# A nanobody against a Vibrio anti-anti-sigma factor

A small, polar serine sits at the centre of a helical patch on this Vibrio anti-anti-sigma factor, and all three binding loops (CDRs) of the starting nanobody met there. Every structure and every effect on binding described here was predicted by computer, not measured.

Target sequence: MDCVLNESLDISTVLESVEVYKSWLEKSESSVVLDASKVQRVDAAGIQALASLMVTAQHNKLSIHLTNPPKVLSEGITILGLQKIFDVID

Starting nanobody: QVQLVESGGGLVQSGDSLRLSCTASGRTFNLNNIGWYRQAPGKRRELVADIDLIGFAKYADSVKGRFTISRDNTKDTVYLQMNSLKPEDTAVYYCNAKDFTGEVEYWGKGTQVTVSS

Structure prediction before any mutation:
Amino acid sequence: MDCVLNESLDISTVLESVEVYKSWLEKSESSVVLDASKVQRVDAAGIQALASLMVTAQHNKLSIHLTNPPKVLSEGITILGLQKIFDVID
Amino acid sequence: QVQLVESGGGLVQSGDSLRLSCTASGRTFNLNNIGWYRQAPGKRRELVADIDLIGFAKYADSVKGRFTISRDNTKDTVYLQMNSLKPEDTAVYYCNAKDFTGEVEYWGKGTQVTVSS
Repeated sequence: MDCVLNESLDISTVLESVEVYKSWLEKSESSVVLDASKVQRVDAAGIQALASLMVTAQHNKLSIHLTNPPKVLSEGITILGLQKIFDVID
Repeated sequence: QVQLVESGGGLVQSGDSLRLSCTASGRTFNLNNIGWYRQAPGKRRELVADIDLIGFAKYADSVKGRFTISRDNTKDTVYLQMNSLKPEDTAVYYCNAKDFTGEVEYWGKGTQVTVSS
């Protein structure tokens, strides 16, 4: 399953993104690997939606991993205080 | 602070439907899970349904197929559609919200649902 994150993780894309996230969780059997390499723009709404995806996967016993986060995303996660959500998920 | 306000409870007959609403206000941006718990007299409070920010829902086995939870993030409101109500559904229904860690919780004051036979 191809789990490539959108170039924009922000308020302009969040509604579309959450539908895609739900689809990924419904199709996954054991693990989800998120590729963040194309992410160029973030805001709090986009990062919080991504955090909800991470938490929900964990609650449903899925192994979920964020790979290739660019600086704009990793700094945004830190600014919002959400590092534990992304760091503790294998 | 977050405040949760429930509405939509009432007295109905077995087989009827009700729709509960819960609106969150205040610092709602940290909320991930919003849902419903219920407590009947002499019983423990139990999860009924829960929905997260991305719309992923969970239900208690006793309500699956009869209850539907939905969420409108533009209004910070969660709805519980309760169909085919039974007398055993009689309880106070409480809105509950949790942050992303699950460590911070908020509770509404509750709304009474009574289902007569």

Numbering is sequential along each chain, not by an antibody scheme. The serine, target S52, was touched by binder N32 in CDR1, L53 and I54 in CDR2, and F100 in CDR3. Every edit was made in the binder, and each variant was built on the running best and compared with it.

## The loops around target S52

Variant 1 combined G55L in CDR2 with F100L in CDR3 and was predicted to bind more tightly than the start. Glycine had only grazed target K22, whereas leucine rested against target V18. Binder L100 kept the phenylalanine's contacts with target A51 and S52 and traded Q48 for L82. Binder D52 lost its packing against target T56 but kept its hydrogen bond. Both leucines found nonpolar partners, so either could explain the gain. This became the running best.

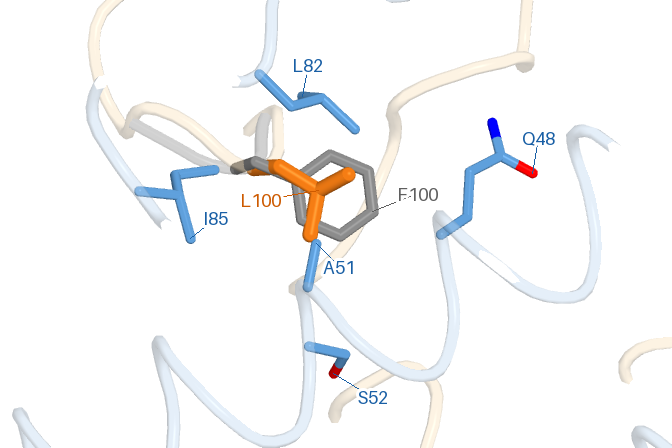
F100L beside target Q48, A51, S52 and L82, with the old side chain gray, the new one orange and target residues blue. Dashes in these pictures mark polar contacts in a single prediction; the text goes by what most predictions agree on, which may be fewer bonds.

Variant 2, F29H in CDR1 with I54M in CDR2, had lower predicted affinity. Binder F29 had made a backbone hydrogen bond to target Q48, and I54 had nestled among target V18, Y21, S52, L53 and T56. The variant could not be placed reliably, so its contacts were unknown. Flexible methionine may have filled that hydrophobic hollow less well, but the histidine could also have been responsible.

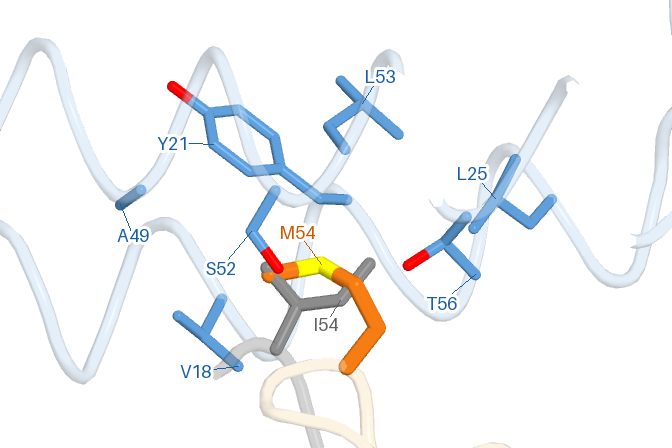
I54M among target V18, Y21, S52, L53 and T56.

F29Y alone, variant 3, left predicted affinity about the same. The backbone hydrogen bond to target Q48 gave way to a glancing contact, suggesting that this bond contributed little or was compensated. F29 stayed.

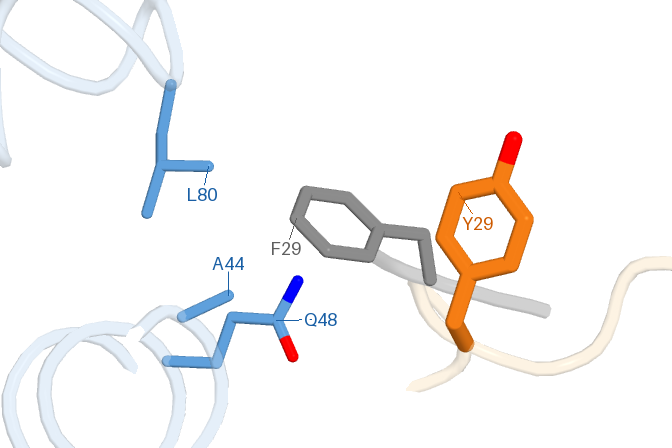
F29Y near target A44, Q48 and L80.

With L55W, variant 4, the expected affinity was again essentially unchanged. Tryptophan kept the leucine's contact with target V18 and extended to L15. The extra nonpolar surface brought no evident benefit, and L55 was retained.

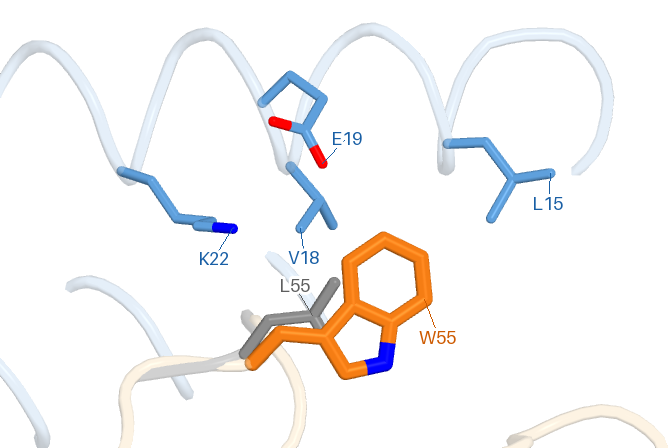
L55W beside target L15, V18, E19 and K22.

Variant 5 paired the CDR2 edits D52I and L53F and was predicted to bind far more weakly. Binder D52 had hydrogen-bonded to target T56, while binder L53 had lain against target Q48 and S52. No dependable arrangement of the complex emerged. Isoleucine cannot make that side-chain hydrogen bond, a plausible cost, though the bulkier phenylalanine may have added to it.

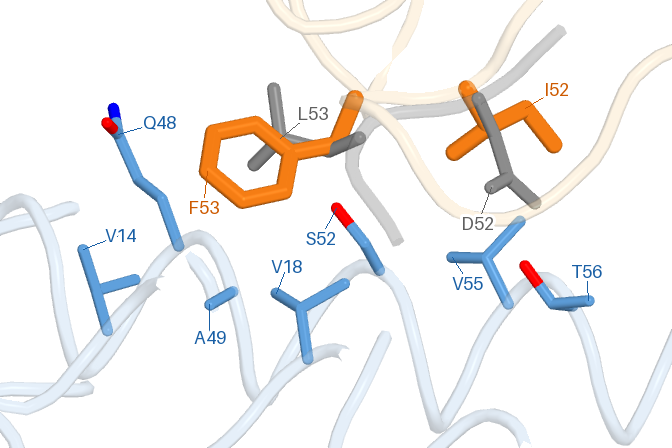
D52I and L53F near target Q48, A49, S52 and T56.

## The CDR2 and CDR3 surfaces

F56M in CDR2 and L100E in CDR3, variant 6, were together expected to reduce affinity sharply. Binder F56 had covered target L25 and T56, and L100 had contacted target A51, S52 and L82. Where the replacements would sit was uncertain. The pair removed an aromatic face and brought a charge to a largely nonpolar spot, and either could have been costly.

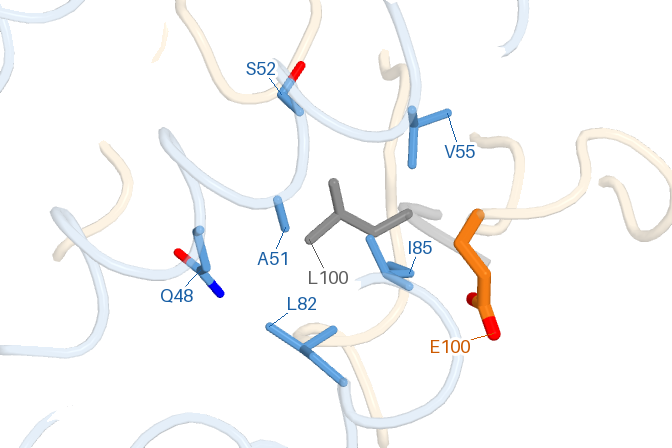
L100E near target A51, S52, V55, L82 and I85.

Variant 7, L100I, made no appreciable difference to predicted affinity. Isoleucine stayed on target A51 but exchanged S52 and L82 for V55 and I85. This patch apparently accepted either shape of a medium-sized aliphatic side chain. The running best kept L100.

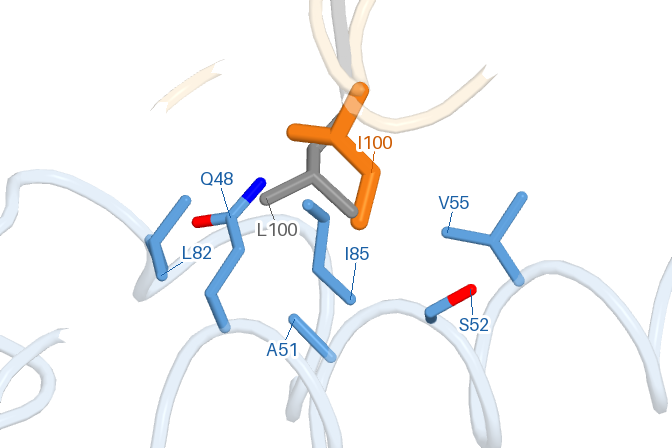
L100I among target A51, S52, V55, L82 and I85.

For variant 8, F29M with I54R, predicted affinity was much lower. The model gave no trustworthy placement, so the fate of binder F29's backbone bond to target Q48 was unknown. A long, charged arginine seemed poorly suited to the hollow that I54 had filled between target V18, Y21 and L53, although its effect was not separated from the methionine's.

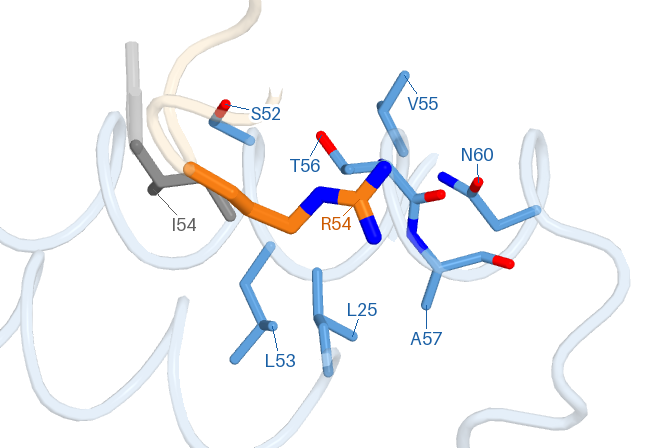
I54R near target L25, S52, L53 and T56, with the variant laid onto the earlier design's pose.

Variant 9 carried F56L and L100Y and was predicted to bind much more weakly. Its position on the target was also unresolved. Leucine offered less surface to target L25 and T56 than phenylalanine had, while tyrosine brought bulk and a hydroxyl to the patch at target A51 and L82. A ring had been accommodated at binder position 100 in the start, so bulk there was an incomplete explanation.

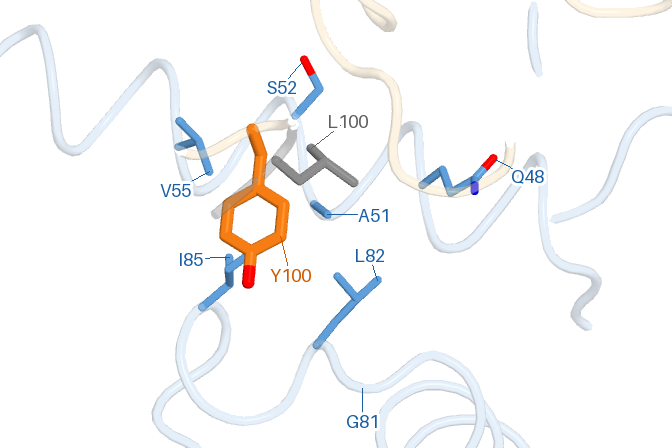
L100Y near target A51, S52, G81, L82 and I85.

The single edit F56W, variant 10, was expected to enhance affinity greatly. Tryptophan kept the contacts with target L25 and T56 and added K22, E26 and N60. Its broad ring system probably suited this mixed surface, covering both the leucine and the carbon stretches of nearby polar side chains. W56 was carried forward in the new running best.

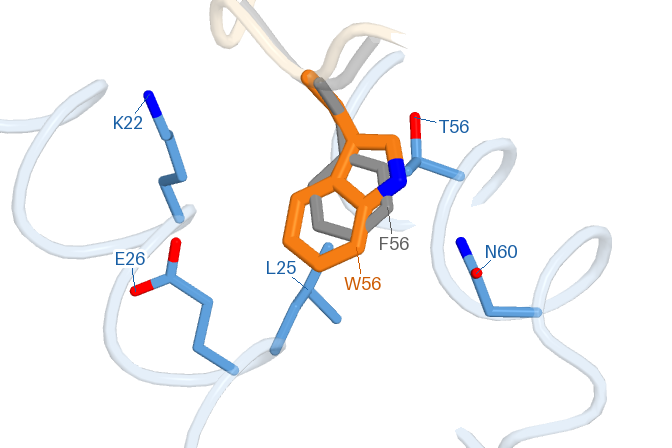
F56W against target K22, L25, E26, T56 and N60.

## The face between target V18 and T56

I54Y, variant 11, was predicted to bind more weakly. In the running best, binder I54 touched target V18, Y21, A49, S52, L53 and T56. Tyrosine kept most of these, reached K22 and L25, and hydrogen-bonded to the backbone of A49. Its neighbours shifted, however: binder L53 left target Q48 and S52 for V18, binder F29 lost its backbone bond to Q48 and met A45, and binder L100 picked up I85. The large ring seemed to win its contacts at the expense of the surrounding fit.

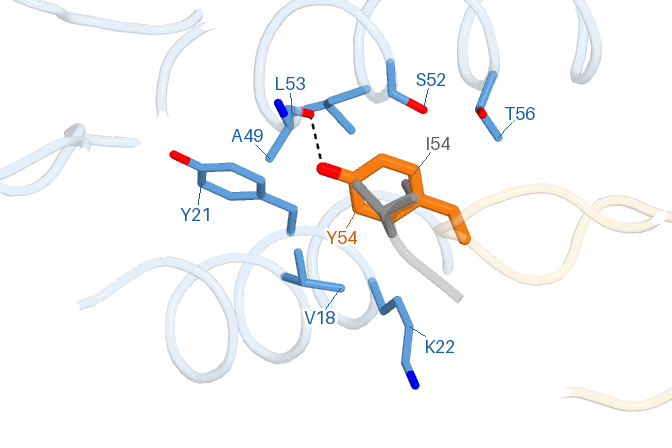
I54Y among target V18, Y21, K22, A49, S52 and L53.

Variant 12 put L55W into the design that now held W56, and predicted affinity was lower. As in variant 4, tryptophan added target L15 to the V18 contact, so the contacts did not explain the different outcome. Adjacent tryptophans may have been harder for the loop to accommodate.

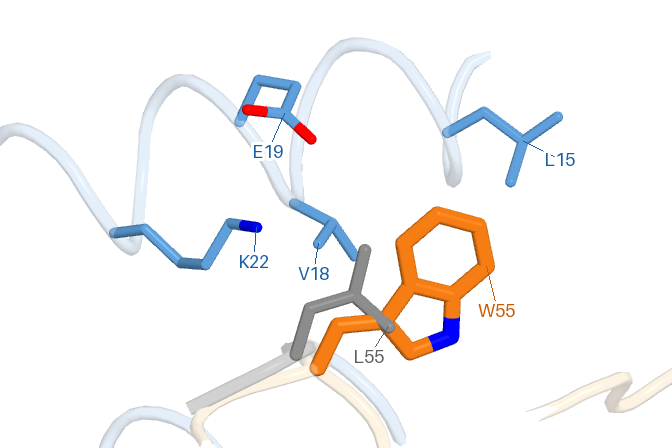
L55W next to target L15, V18, E19 and K22.

W56V with L100V, variant 13, was expected to reduce affinity by a wide margin. Binder V56 reached only target T56, giving up K22, L25, E26 and N60. Binder V100 kept target A51 and moved from Q48, S52 and L82 to V55 and I85. Elsewhere, binder L53 gained target A49 and binder F29 lost its backbone bond. Since isoleucine at position 100 had made a similar move without penalty, losing the tryptophan was the likelier cause.

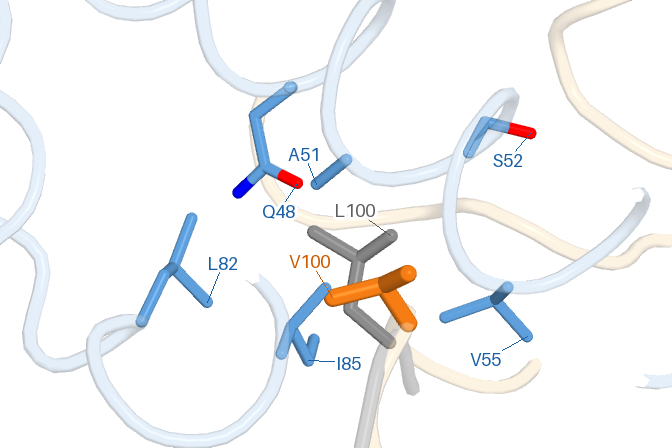
L100V near target A51, S52, V55, L82 and I85.

Variant 14, L53F with I54V, also had lower predicted affinity. Binder F53 kept target Q48, left S52 and spread onto V14, V18 and A49, while the shorter V54 lost V18 and A49. Binder L31 gained a backbone hydrogen bond to Q48, framework residue T74 met target L15, and binder L100 lost Q48. The phenylalanine took over the partners that valine had dropped, apparently without making up for the original fit.

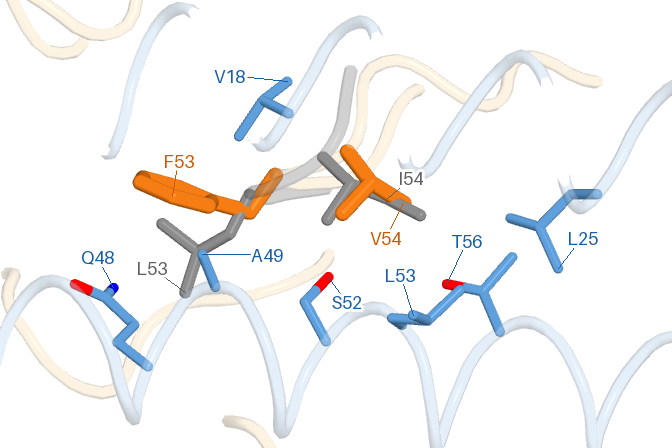
L53F and I54V near target V18, Q48, A49, S52 and T56.

## The polar contacts and their neighbours

Variant 15 joined N32D in CDR1 to K58R in CDR2 and was predicted to bind more tightly. Binder D32 hydrogen-bonded to target S52 just as asparagine had, and neither lysine nor arginine at position 58 made a lasting target contact. A carboxylate can accept a stronger hydrogen bond from a hydroxyl than an amide can, but the contacts did not settle which edit mattered. Both entered the running best.

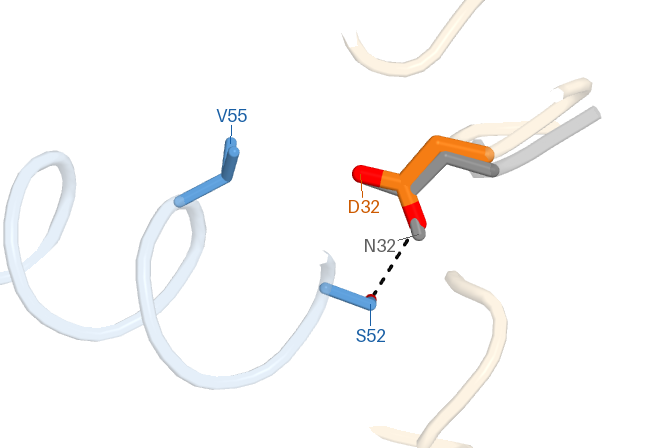
N32D beside target S52 and V55.

With W56S, variant 16, predicted affinity was far lower. Serine only brushed target T56, leaving the surface across K22, L25, E26 and N60 uncovered, and binder F29 lost its packing against target Q48. As a lone edit, this supported the inference that position 56 depended on a large side chain.

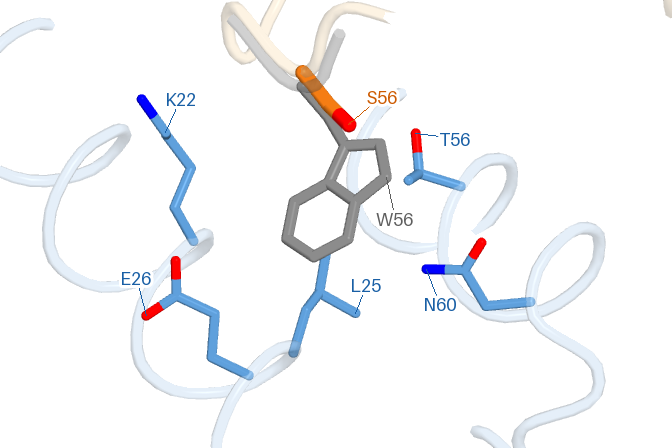
W56S near target K22, L25, E26, T56 and N60.

N30D in CDR1 and I54V, variant 17, were expected to reduce affinity. Binder N30 had hydrogen-bonded to target Q48, which aspartate scarcely reached, perhaps because it lacked the amide's donor group. Binder V54 again fell short of target V18 and A49. Each edit removed an interaction, and their shares of the loss were unknown.

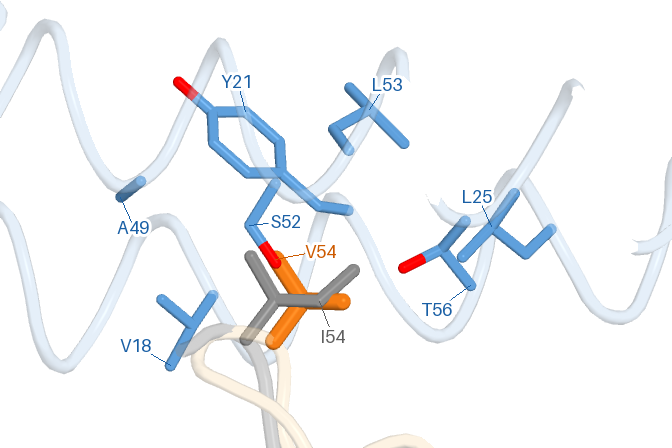
I54V among target V18, Y21, A49, S52, L53 and T56.

Variant 18, D52Q with W56Y, was predicted to bind far more weakly. Binder Q52 preserved the hydrogen bond to target T56 and also leaned against it. Binder Y56 retained target L25, T56 and N60 but missed K22 and E26. Nearby, binder L53 lost target Q48 and binder I54 lost A49, while binder D32 gained packing against S52. The smaller ring probably covered too little, though the longer glutamine may also have disturbed the loop.

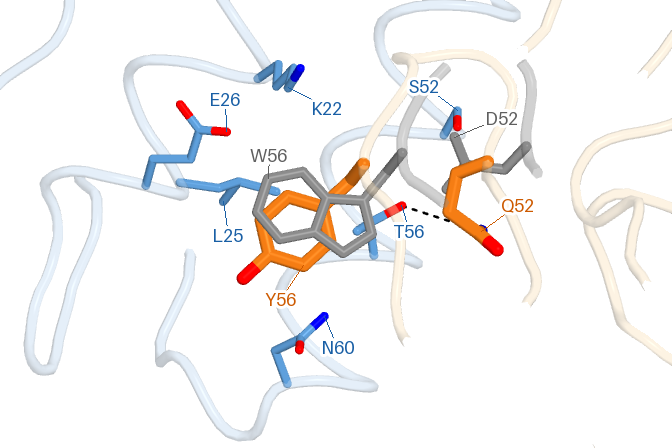
D52Q and W56Y near target K22, L25, E26, T56 and N60.

## The whole interface

The best design overall was variant 15, carrying N32D, G55L, F56W, K58R and F100L. Its interface was modelled with confidence, and it was predicted to bind far more tightly than the start.

Final nanobody: QVQLVESGGGLVQSGDSLRLSCTASGRTFNLDNIGWYRQAPGKRRELVADIDLILWARYADSVKGRFTISRDNTKDTVYLQMNSLKPEDTAVYYCNAKDLTGEVEYWGKGTQVTVSS

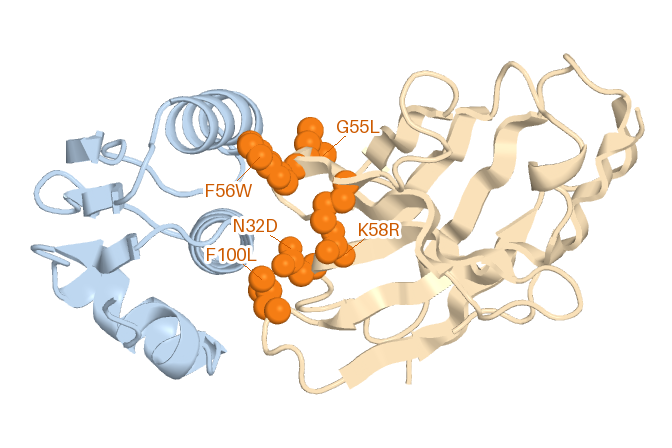
The final complex, with the target pale blue, the binder pale orange and side chains that differ from the start as orange spheres.

The predictions favored an interface carried mainly by CDR2. The clearest preference was for tryptophan at binder position 56, spanning target K22, L25, E26, T56 and N60. Isoleucine at binder 54 suited the hollow lined by target V18, Y21, A49 and L53. Leucines completed the packing: binder 53 against target Q48 and S52, binder 55 against V18, and binder 100 on the patch at A51 and L82, where isoleucine did about as well.

Around this core, the favored design made hydrogen bonds from binder N30 to target Q48, binder D32 to target S52 and binder D52 to target T56. Binder F29 lay against target Q48 and L80, and tyrosine had been tolerated at that position earlier.

The predictions argued against shrinking binder position 56, putting tyrosine at 54, or placing a second tryptophan at 55 beside W56. Less certainly, because these edits came in pairs, they disfavored shortening position 54, adding charge at 54 or 100, enlarging 53, or replacing D52. Touching more of the target did not by itself raise predicted affinity.